Scientist: The target is Mak3, the catalytic subunit of the N-terminal acetyltransferase C complex from Coemansia: MASTDIFEYRIYEKESDLEPAMALIDQDLSEPYSIYTYRYFVQQWPNLCILAFNKQADKCIGVIICKLEPHKTNANEYFGVNKTVLNRGYIGMVAVDPQYRKQGVGSSLVMQALDAMKKQGADEVLSERC

The starting binder is a nanobody: QVQLQESGGGLVQAGGSLRLSCAAAGRPISDYINGWFRQAPGKEREFVGTMGAGDGSTYYADSVKGRFIISRDNAKNTVYLQMNSLKPEDTAVYYCAAVRYDPRRNLYYLYWGQGTQVTVSS

This is the structural model for those sequences.
């Protein structure tokens, strides 16, 4: 039954991880992001940037890139505590290789990224785009 | 809003099996990405596996692959974790989780159950 569970996930570790991540994300965009945009995320929040690999092919097939920032709100209270600064997680980019879609990769990336952001104190998580 | 309640934990001998249930109330569980996590004493919460919304595609952490199976019964609004060939290192509190993105509010919602204890004796 080995062929049904061949994907491996790990966080961003080094600059060379960017090439496969950029290739996946840029192919889904009409205008590719600059390398400085990617570096902004991965250098500050490497543990919120997760790559998925096909183990057998040693190929990156999915990526999610996130950030976690304080956000000043106009809210007077938050769950009974007066809080004017929230920790907001943002999912900035997510892409899955078209050949590997509908195999749980995207869902797993989202779930793991949200867990990671909540563990680091995110009060809420948004999509940065739109 | 969805409310999640795990059940089915307990004490089991190594090599044995256990099936956990995660019953949902409020919204259909199939609208969510469903996940299972576990937390052993003194350790961080660990990802176990996911099932995608809609098509039900699954993925499992390496430590449980081939032993654990996630399934969903939409009529009962329940997600299951079938745990086979259990090992002492599987001892933990098991949590089910559900994720939904609301594009109108631009928010991802992550909901947790209360957890159910699984103890595997050698």

Where does it sit?

Colleague: Along a target helix that includes S107, M111, L114 and D115. Binder I33, F37, T50 and V99 gather around target M111, while framework R45 forms a salt bridge with target D115. CDR3 meets the target strand V125 to S127, and CDR2 reaches target F7, Y9 and the K102 loop. Numbering is sequential along each chain, not by an antibody scheme. All structures and binding effects here are computed predictions, not measurements.

Scientist: Do the binder edits N34→I and N106→K together leave binding intact?

Colleague: No, they impair predicted binding. Position 34 only grazes target M111 either way. Lysine 106 makes a backbone hydrogen bond with target S127 but lacks asparagine's packing there, and binder T50 loses target M111. Either edit could be responsible.

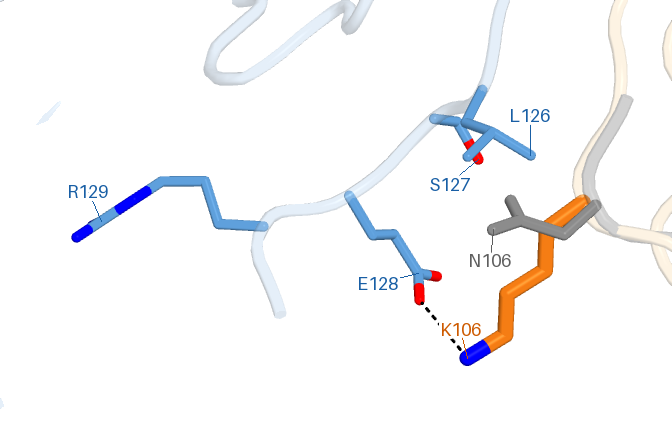
N106→K, with the old side chain gray, the new one orange, and target L126, S127, E128 and R129 blue. Each close-up shows one of several predicted models, with close polar atoms joined by dashes; some don't hold up in repeat predictions, and the text doesn't count them.

Scientist: Is the variant with G52→S and L107→V an improvement over the incumbent?

Colleague: Yes, a predicted improvement, and both edits carry forward. Serine's hydroxyl hydrogen-bonds to target S107, which glycine hardly reaches. The shorter valine keeps target L126 but leaves E124. Binder Y59 also gains target G104, and binder A97 gains target M111. The edits' contributions cannot be separated.

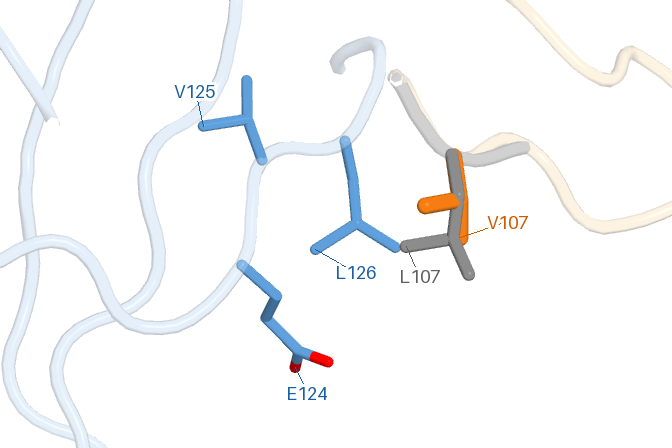
L107→V beside target E124, V125 and L126.

Scientist: True or false: S57→A with N106→L changes binding very little.

Colleague: False; predicted binding deteriorates sharply. Alanine still touches target Q103 but lacks serine's hydrogen bond to the K102 backbone. Leucine gives up asparagine's bond to target S127 and finds no stable partner. Binder Y59, A97 and Y108 lose some packing too. Removing two polar anchors at once may be the cost.

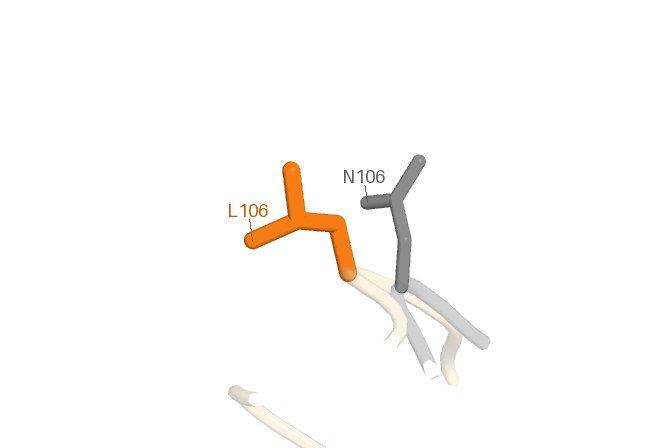
N106→L, with the old binder laid onto the new pose and no target residue near enough to draw.

Scientist: I'm worried I33→N might wreck binding. Should I be?

Colleague: Yes, binding is predicted to worsen greatly. This CDR1 isoleucine rests against S107, V110 and M111 on the target helix. The variant cannot be placed reliably, so its contacts are unknown, but a polar amide probably suits that largely greasy patch poorly.

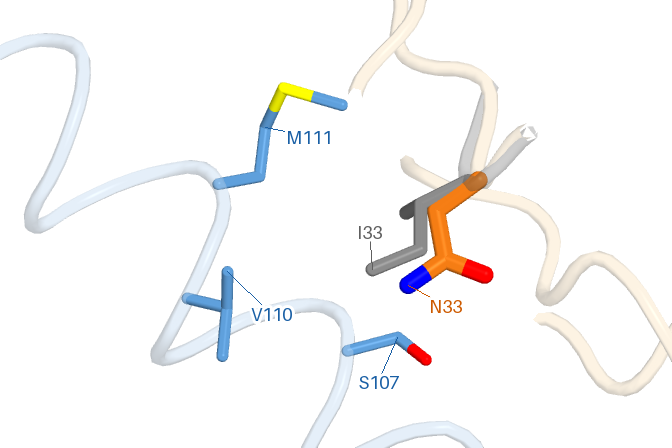
I33→N, with the variant laid onto the earlier pose beside target S107, V110 and M111.

Scientist: Do S57→L and Y108→W leave binding intact?

Colleague: Yes, and they improve it in the prediction, giving a new incumbent. Tryptophan keeps tyrosine's contacts with target I91, V110, L114, V125 and L126, including the backbone bond to V125, and adds a hydrogen bond to S127. Its larger ring may better fill this hydrophobic patch. Leucine packs against target K102 in place of serine's hydrogen bond, and binder S52 loses its bond to target S107. The credit belongs to the pair.

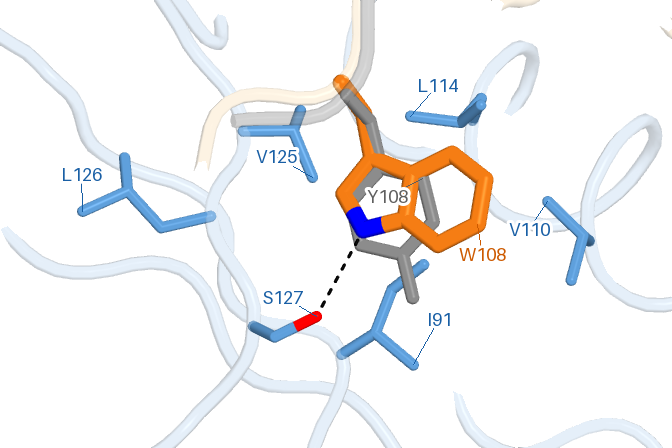
Y108→W among target I91, V110, L114, V125, L126 and S127.

Scientist: Is the S52→I variant an improvement?

Colleague: No, it's predicted to be a large step backward. Serine now only skims target S107, and isoleucine merely brushes that residue and G104. Binder T50 and A97 lose target M111, and binder R45 stops packing against target K119. A bulky branched residue here may disturb how the nanobody sits.

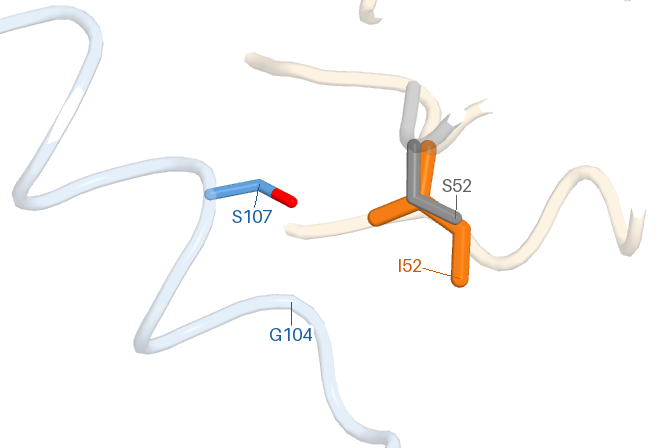
S52→I near target G104 and S107.

Scientist: True or false: Y101→N changes binding very little.

Colleague: False; computed binding falls steeply. Both residues scarcely touch target S127. Binder A97 loses target M111, and binder K65 nears the like-charged target K55, though other contacts are gained. The local contacts don't explain so large a loss.

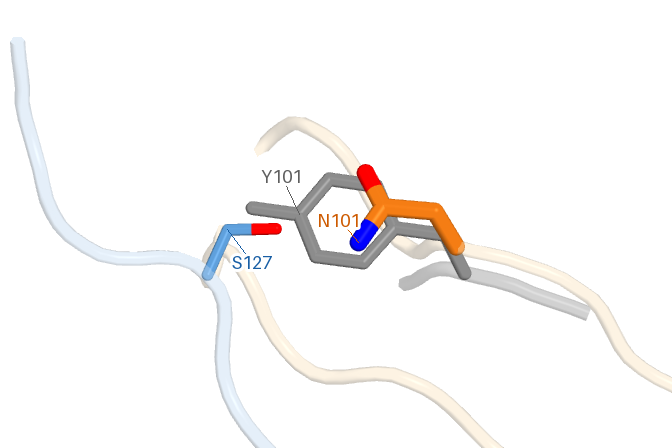
Y101→N near target S127.

Scientist: Should I worry about Y101→D?

Colleague: Yes, binding is predicted to be far worse. Tyrosine's faint touch on target S127 gives way to no lasting contact. Again binder A97 loses target M111, and binder K65 approaches target K55. Perhaps the aromatic ring supports the shape of CDR3.

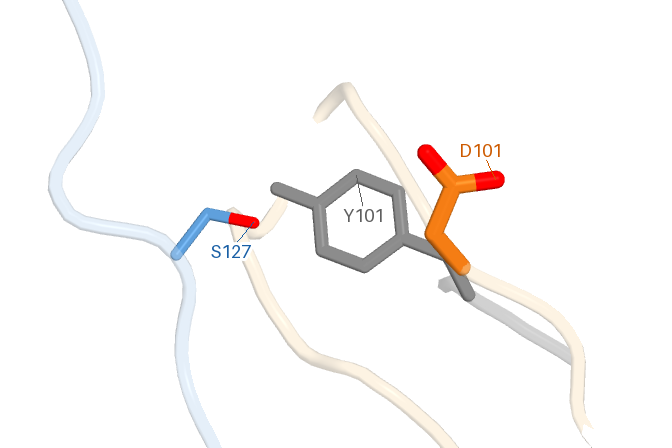
Y101→D with target S127.

Scientist: Does binding survive N34→T with N106→S intact?

Colleague: No, modelled binding suffers. Position 34 stays at the fringe of target M111. Serine 106 makes a backbone bond with target S127 but loses asparagine's packing on S127 and R129. That hints that asparagine fits this spot, though its effect isn't isolated.

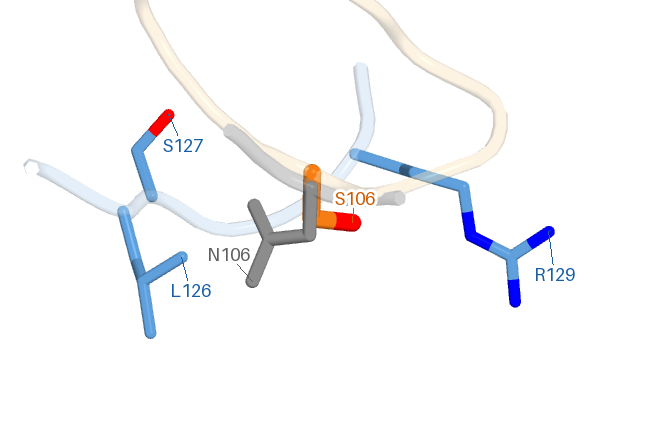
N106→S beside target L126, S127 and R129.

Scientist: Is the reversal S52→G an improvement over the incumbent?

Colleague: No, it's predicted to be on par, so serine stays. Both residues only graze target S107. The hydroxyl seems dispensable in this design; given the isoleucine result, being small probably matters more.

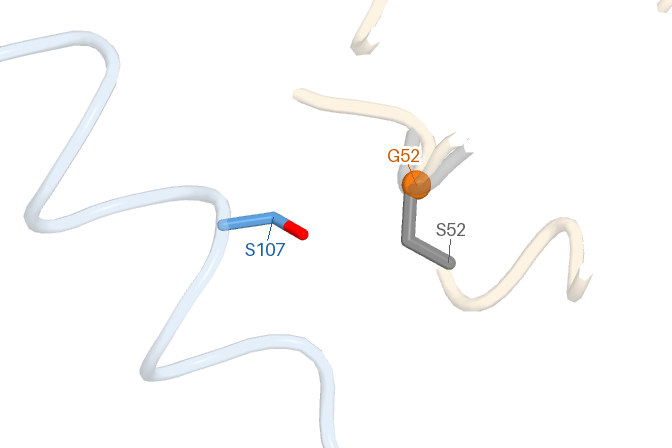
S52→G near target S107.

Scientist: True or false: V107→E changes binding very little.

Colleague: True, according to the prediction, and valine stays. Valine here just brushes target V125. Glutamate packs against target L126 but brings its negative charge near E124, so gain and repulsion may cancel.

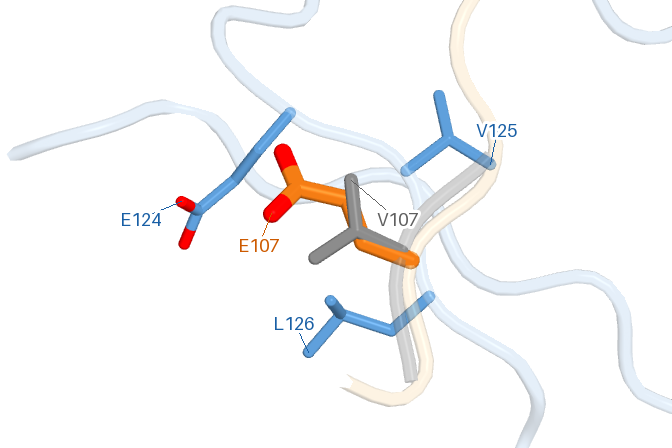
V107→E beside target E124, V125 and L126.

Scientist: I'm worried L110→V might wreck binding. Should I be?

Colleague: Yes, expected binding drops a long way. Leucine spans target L114 and K118, while valine reaches only L114. Binder W112 picks up target K118, but binder W108 loses target L114 and its bond to S127. Valine seems too short to support this cluster.

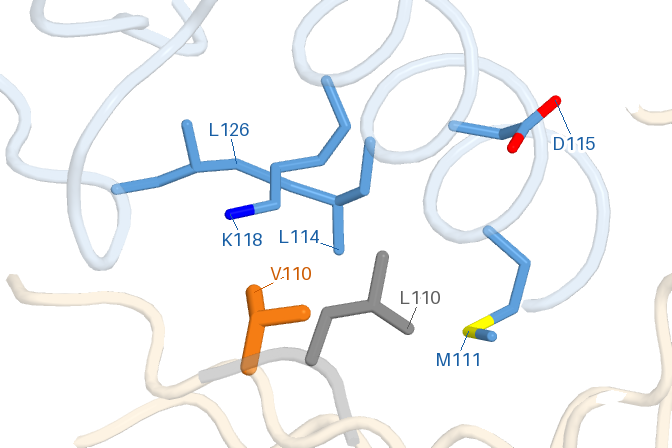
L110→V with target M111, L114, D115, K118 and L126.

Scientist: Do Y59→K and L110→Y leave binding intact?

Colleague: Yes, predicted binding is essentially untouched, and the incumbent stays. Lysine 59 trades a hydrogen bond to the target's F7 backbone for one to the Q103 backbone, and leaves target Y9, which binder F47 picks up. Tyrosine 110 loses target L114 but keeps K118, reaches V125 and bonds to the A122 backbone. Both edits may be neutral, or they may offset each other.

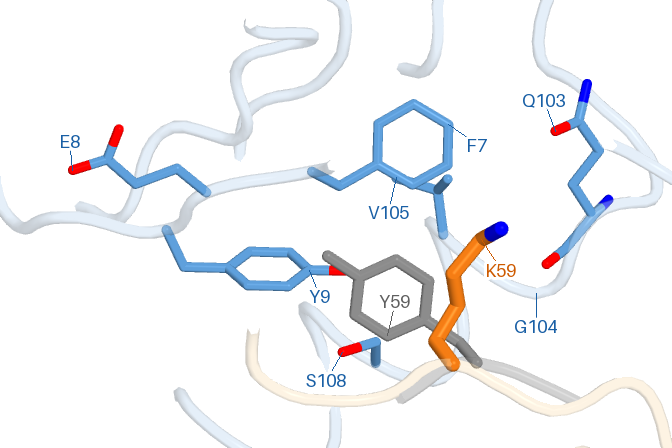
Y59→K among target F7, Y9, Q103, G104, V105 and S108.

Scientist: Is the variant with G35→N and Y101→R an improvement?

Colleague: No, it's a big step backward in the prediction. Both positions go from glancing contact to packing, asparagine against target M111 and arginine against target C130. However, binder I33 and T50 lose target M111, and binder F47 loses target Q112. Asparagine may crowd the helix, or losing the tyrosine may be enough.

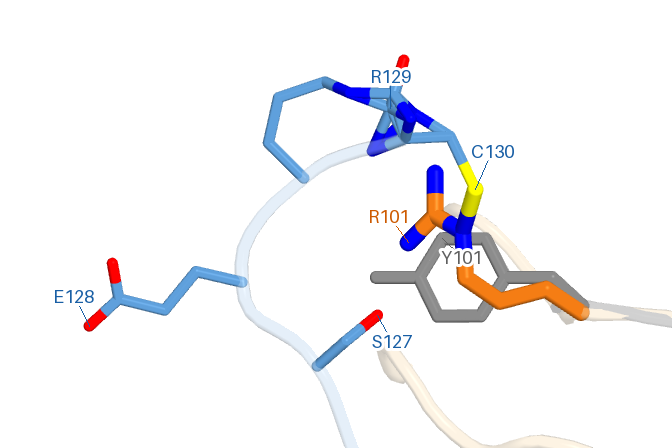
Y101→R beside target S127, E128, R129 and C130.

Scientist: True or false: Y59→T changes binding very little.

Colleague: False; predicted binding improves, and the edit is kept. Tyrosine bonds to the target's F7 backbone and lies against F7, Y9, G104, V105 and S108. Threonine keeps target G104 and hydrogen-bonds to target Y9, against which binder F47 now packs. A small, well-placed hydroxyl apparently outweighs broader contact.

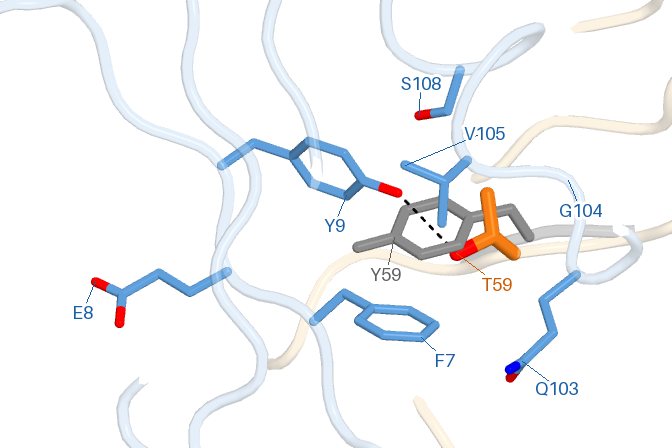
Y59→T among target F7, Y9, G104, V105 and S108.

Scientist: Which design is best overall?

Colleague: That variant, carrying G52→S, S57→L, Y59→T, L107→V and Y108→W. Its interface is confidently modelled, and it is predicted to bind far better than the start: QVQLQESGGGLVQAGGSLRLSCAAAGRPISDYINGWFRQAPGKEREFVGTMSAGDGLTTYADSVKGRFIISRDNAKNTVYLQMNSLKPEDTAVYYCAAVRYDPRRNVWYLYWGQGTQVTVSS

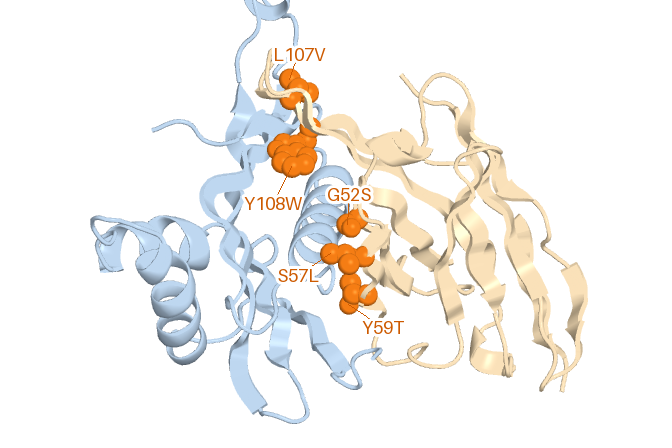
The final complex, with the target pale blue, the binder pale orange, and side chains that differ from the start as orange spheres.

Scientist: So what does this target want from a binder?

Colleague: The predictions favor hydrophobic cover for target V110, M111 and L114, supplied by binder I33, F37, V99, W108 and L110, with T50 and A97 helping. Polar links surround it: binder N106 and W108 bond to target S127, and binder T59 to target Y9, while binder R45, D55 and D62 form salt bridges with target D115, K102 and K55 respectively.

On the binder, they favor a small residue at 52, threonine at 59, tryptophan at 108 paired with leucine at 57, and tyrosine at 101 despite its slight contact. Asparagine at 106 looks worth keeping, though every replacement comes with another edit, whereas 107 accepts valine or glutamate. They argue against a polar residue at 33, bulk at 52 and a shorter side chain at 110.